Client: The target is a DUF5376 family protein from Pseudomonadota: MEIKFTTRFVEVWHKRIHDIEFEYNTEPINALYCYLRELSYNLEFAKEILSQLDSNKLFDIDFSSSYWGVDITDDKFKIYSLMDENDTENQTTLTKHEFRTVIFEWIAFLKNPPNEGYEKLVSMN

The starting nanobody, numbered sequentially, is: QVQLVESGGGLVQAGGSLRLSCAASGFIIVYYNNAWYRQAPGKEREWVAAIQIFEPTTKYADSVKGRFTISRDNAKNTVYLQMNSLKPEDTAVYYCYVETFNGYWGQGTQVTVSA

Consultant: All structures and binding effects here are predicted from computer models, not measured.

Client: Gain, loss or no change from p.Phe27Glu/p.Tyr32Arg/p.Thr57Asp in the nanobody?

Consultant: A predicted loss, with no reliable pose. In the baseline, binder Phe27 and Tyr32 rest against target Ile29, and Tyr32 hydrogen-bonds to the target's Pro28 backbone. Charges may suit this nonpolar patch poorly.

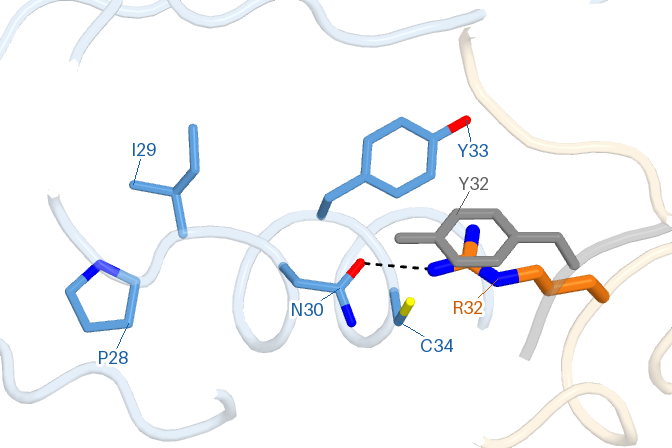
p.Tyr32Arg near target Pro28, Ile29 and Tyr33, with old side chains gray, new ones orange and target residues blue. Throughout, dashed lines are the polar contacts of just the one model drawn; the discussion ignores those that don't recur across predictions.

Client: Does p.Thr57Val/p.Phe101His/p.Asn102Ser outperform the baseline?

Consultant: No, they are predicted to perform alike. Binder His101 hydrogen-bonds to target Asp19 and Glu21, Ser102 bonds to target Glu27, and Val57 meets target Trp13. These additions bring no clear benefit, so the baseline stays.

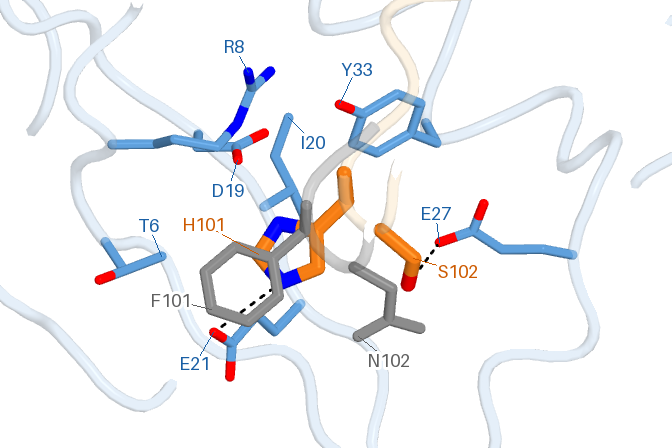
p.Phe101His/p.Asn102Ser near target Asp19, Glu21 and Glu27.

Client: In the model, does p.Asn33Asp/p.Phe101Arg tighten or loosen the complex?

Consultant: It tightens the modelled complex and becomes the baseline. Binder position 33 in CDR1, previously unengaged, now hydrogen-bonds to target Trp13. In CDR3, Arg101 forms salt bridges with target Asp19 and Glu21, which phenylalanine cannot, despite lying near the target's positive Arg8. Either mutation could be responsible.

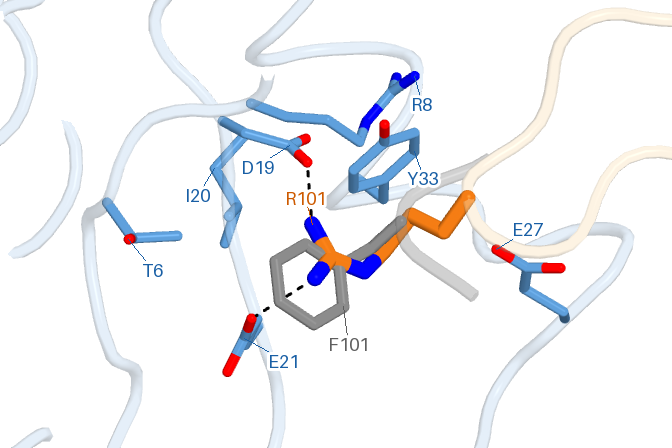
p.Phe101Arg near target Arg8, Asp19 and Glu21.

Client: Is p.Asn102Leu/p.Tyr104Met likely to make the binder stickier?

Consultant: No, it is predicted to be less sticky. Binder Asn102 hydrogen-bonds to target Glu27, which a leucine side chain cannot do, and neither replacement finds a lasting partner. The binder's Asp33 also loses its bond to target Trp13.

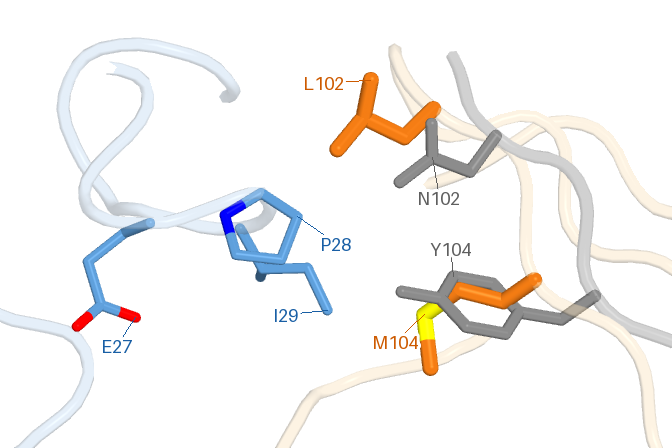
p.Asn102Leu/p.Tyr104Met near target Glu27 and Pro28.

Client: Rate p.Arg101Tyr/p.Tyr104Thr as positive, negative or null for affinity.

Consultant: Negative, by prediction. Binder Tyr101 reaches target Asn25 and Pro28 but gives up both salt bridges, a plausible cost. Position 104 has little contact to lose.

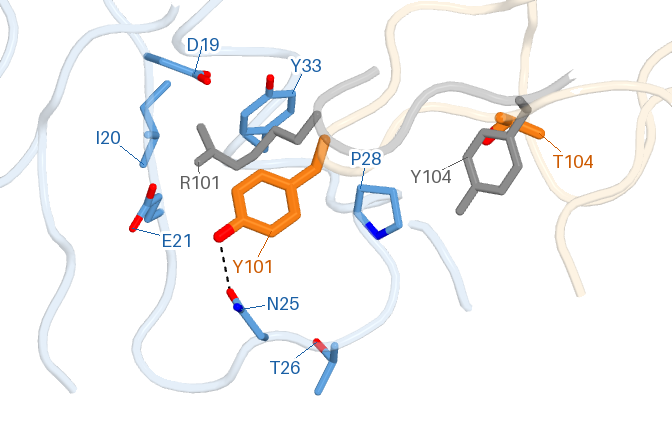
p.Arg101Tyr/p.Tyr104Thr near target Asp19, Glu21, Asn25 and Pro28.

Client: Assume p.Ile28Thr/p.Tyr31Trp/p.Ile51Leu is introduced. Is binding predicted to drop?

Consultant: Yes, it is predicted to drop. Binder Trp31 still lies against target Tyr67, Trp68 and Met83, but loses tyrosine's hydrogen bond to target Ser81. The smaller, polar Thr28 lets go of target Ile29 and Met83. Position 51 stays marginal.

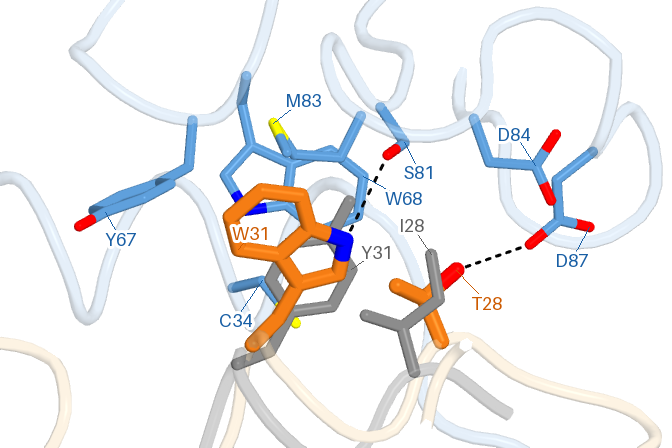
p.Tyr31Trp/p.Ile28Thr near target Trp68, Ser81 and Met83.

Client: Gain, loss or no change from p.Tyr31Glu/p.Ile51Tyr?

Consultant: A predicted loss. Binder Glu31 keeps the bond to target Ser81 but loses target Tyr67, while Tyr51 only grazes target Trp13. Taken with the previous mutant, this suggests position 31 benefits from both ring and hydroxyl, though neither change is isolated.

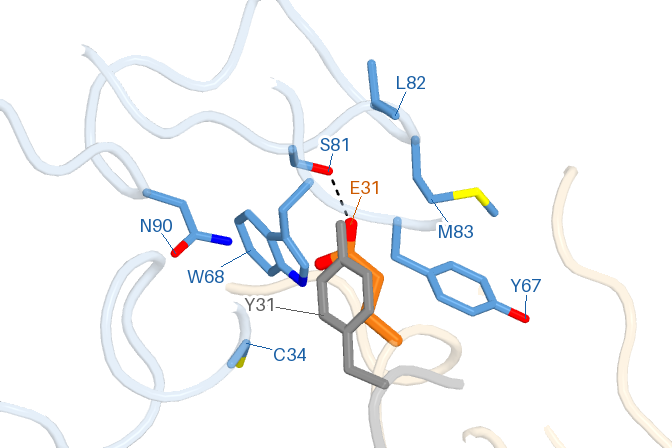
p.Tyr31Glu near target Tyr67, Trp68 and Ser81.

Client: Does p.Ile28Arg/p.Glu99Gln outperform the baseline?

Consultant: No, it is predicted to underperform badly, without a dependable pose. Neutral glutamine cannot reproduce the salt bridge from binder Glu99 to target Arg8, and arginine puts a charge where binder Ile28 meets the target's nonpolar Ile29 and Met83. Either could explain it.

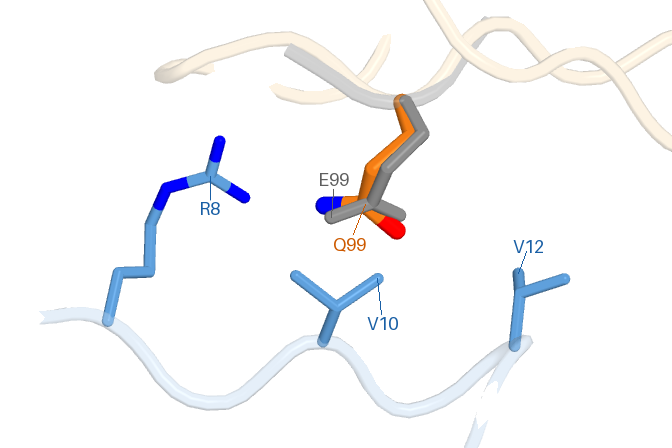
p.Glu99Gln laid onto the baseline's pose, near target Arg8, Val10 and Val12.

Client: Does p.Ile53Ala/p.Glu55Thr/p.Thr100Gly tighten or loosen the complex?

Consultant: It tightens the modelled complex greatly and becomes the baseline. Binder Thr100's bond to target Glu27 gives way to a backbone bond from Gly100 to target Arg8. Ala53 relinquishes target Tyr67, while Thr55 keeps target Tyr41. Elsewhere, binder Asp33 and Trp47 engage target Val12, as Val2 and Phe27 leave target Pro28. Smaller side chains may let the nanobody settle toward Val12.

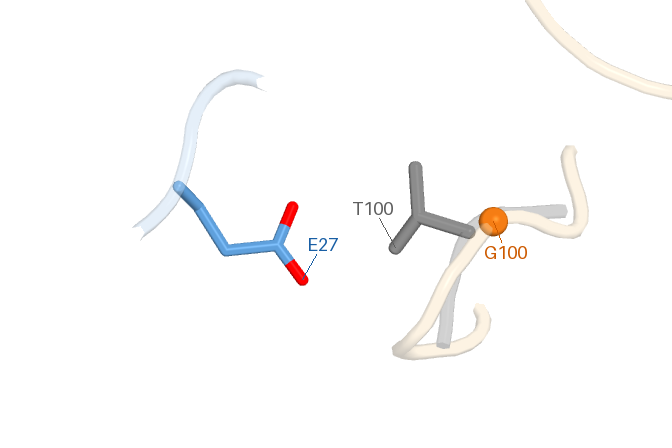
p.Thr100Gly near target Glu27.

Client: Is p.Lys59Ile/p.Tyr104Gly likely to make it stickier?

Consultant: No, less sticky is the prediction. Binder position 59 touches target Trp13 either way, and position 104 has no stable contact. The cost may be indirect, since binder Glu99 loses target Glu11 and Gly100 loses its bond to target Arg8.

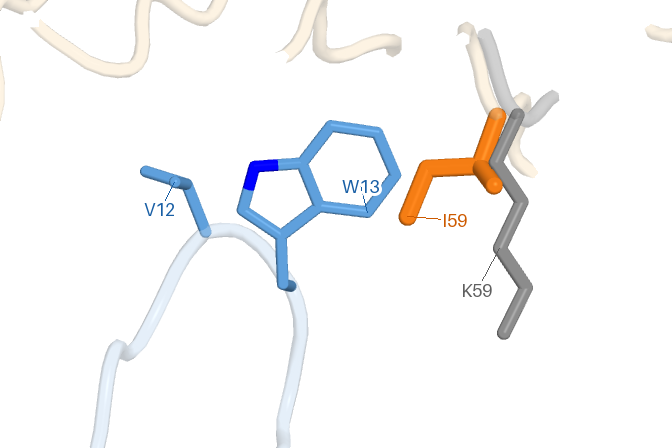
p.Lys59Ile near target Val12 and Trp13.

Client: How does p.Val30Thr/p.Asp33Phe/p.Phe54Asp rate for affinity?

Consultant: Strongly negative in the prediction, and no trustworthy pose emerges. Binder Phe54 in CDR2 normally nestles among target Cys34, Arg37, Glu38, Tyr41 and Tyr67. Aspartate would remove that broad ring and bring negative charge near Glu38. Meanwhile, binder Phe33 cannot supply aspartate's hydrogen bond to target Trp13, and Thr30 makes a contact with target Tyr67 more polar.

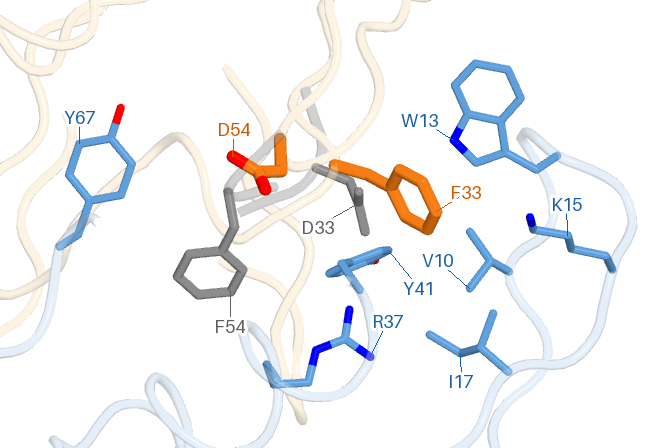
p.Asp33Phe/p.Phe54Asp near target Trp13, Arg37, Tyr41 and Tyr67.

Client: With p.Asn34Ile/p.Thr57His/p.Gly103Ser, is binding predicted to drop?

Consultant: No, it is predicted to rise, and this becomes the baseline. Binder His57 rests against target Trp13, which threonine only brushes. Binder Asp33 also gains target Val10, and Arg101 gains target Tyr33. Ile34 and Ser103 make little or no contact, though indirect contributions remain possible.

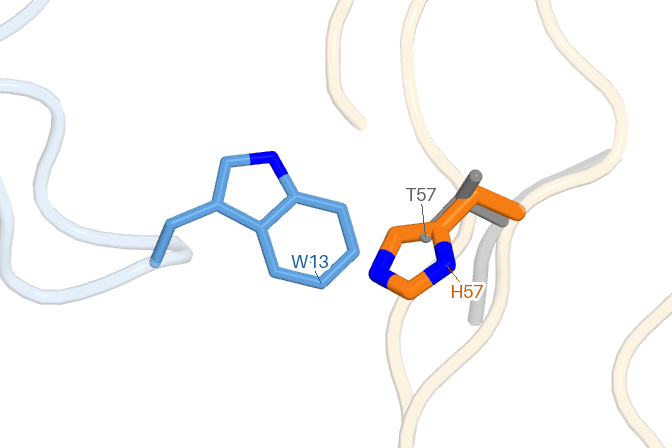
p.Thr57His near target Trp13.

Client: Gain, loss or no change from p.Tyr32Arg/p.Asp33His/p.Gly100Pro?

Consultant: A large predicted loss, despite new bonds from binder Arg32 to target Glu27 and from binder His33 to target Arg37 and Tyr41. His33 loses target Val10, and binder Pro100 loses the backbone bond to target Arg8. Proline's rigidity may also distort CDR3.

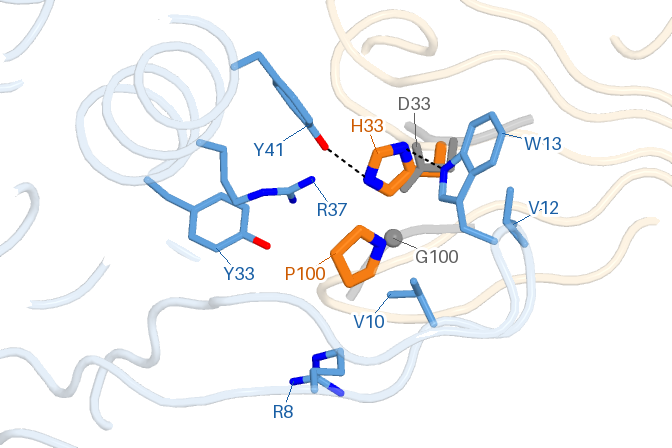
p.Asp33His/p.Gly100Pro near target Arg8, Val10, Trp13 and Arg37.

Client: Does p.Asp33Gly/p.His57Phe/p.Gly100Ser outperform the baseline?

Consultant: No, it is predicted to fall far short. Binder Gly33 abandons target Val10, Val12 and Trp13, and Phe57 scarcely reaches that tryptophan. Binder Ser100 bonds to target Glu27 instead of Arg8, as threonine does there earlier. The hold around target Val12 appears to unravel.

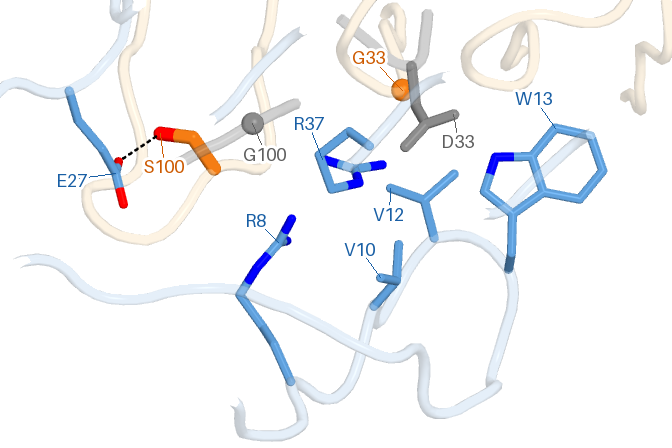
p.Asp33Gly/p.Gly100Ser near target Arg8, Val12, Trp13 and Glu27.

Client: Does p.Ile28Tyr/p.Ile34Tyr/p.Ala53Phe tighten or loosen the complex?

Consultant: It loosens the modelled complex considerably. Binder Tyr28 adds target Trp68, Asp87 and Asn90, and Phe53 leans on target Arg37 and Tyr41, while Tyr34 finds no partner. But binder Tyr31 loses its bond to target Ser81, and binder Asp33 and Trp47 lose target Val12. The added bulk may displace established contacts.

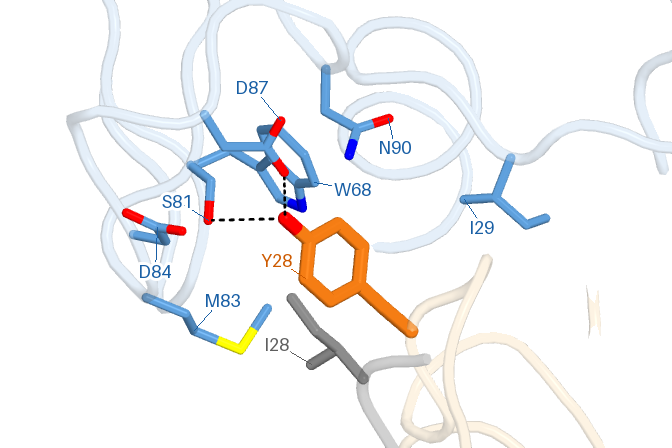
p.Ile28Tyr near target Trp68, Met83, Asp87 and Asn90.

Client: Is p.Ala50Pro/p.Asn102Glu likely to make it stickier?

Consultant: No, predicted binding is about unchanged, so the baseline stays. Binder Pro50 keeps target Trp13 and adds Val12, while position 102 remains unengaged. Binder Gly100 loses its bond to target Arg8, so that bond is either offset or dispensable.

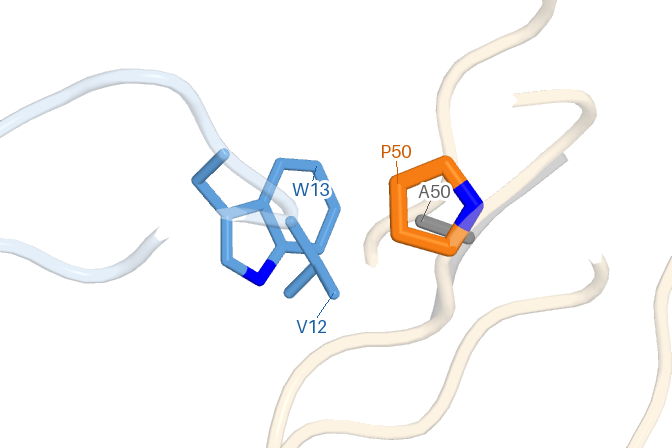
p.Ala50Pro near target Val12 and Trp13.

Client: Which design comes out best?

Consultant: The one combining p.Asn33Asp/p.Phe101Arg, p.Ile53Ala/p.Glu55Thr/p.Thr100Gly and p.Asn34Ile/p.Thr57His/p.Gly103Ser. It has a confidently modelled interface and is predicted to bind far better than the start: QVQLVESGGGLVQAGGSLRLSCAASGFIIVYYDIAWYRQAPGKEREWVAAIQAFTPHTKYADSVKGRFTISRDNAKNTVYLQMNSLKPEDTAVYYCYVEGRNSYWGQGTQVTVSA

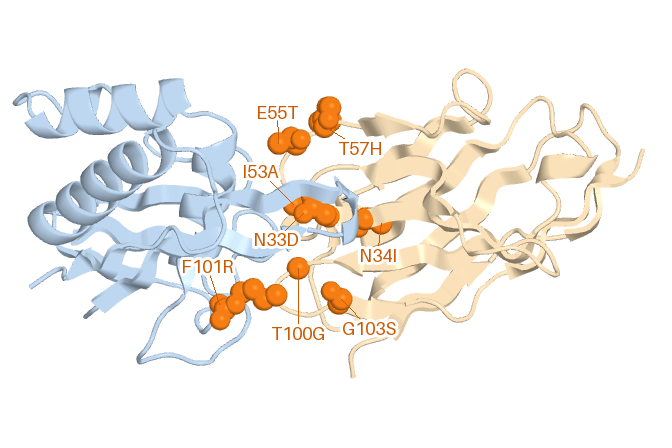
The final complex, with the target pale blue, the binder pale orange and side chains differing from the start as orange spheres.

Client: What does this target want from a binder?

Consultant: The predictions favor a close fit around target Val10 through Trp13. Binder Asp33 hydrogen-bonds to Trp13, with Ala50, Gln52, His57 and Lys59 alongside, while binder Trp47 and Glu99 bond to the target backbone there.

They also favor the binder's aromatic Phe54 against target Arg37, Tyr41 and Tyr67, its Tyr31 offering a ring to target Trp68 and a hydroxyl to Ser81, and its nonpolar Ile28 against target Met83. Small residues suit binder positions 53 and 100. Binder Arg101 stays, though it ends up against target Tyr33 without its earlier salt bridges.

The predictions discourage charges at binder positions 28, 31 and 54, replacing Asp33 or Glu99, and adding bulk that displaces existing contacts. Since the mutations come in groups, each single-position preference is an inference.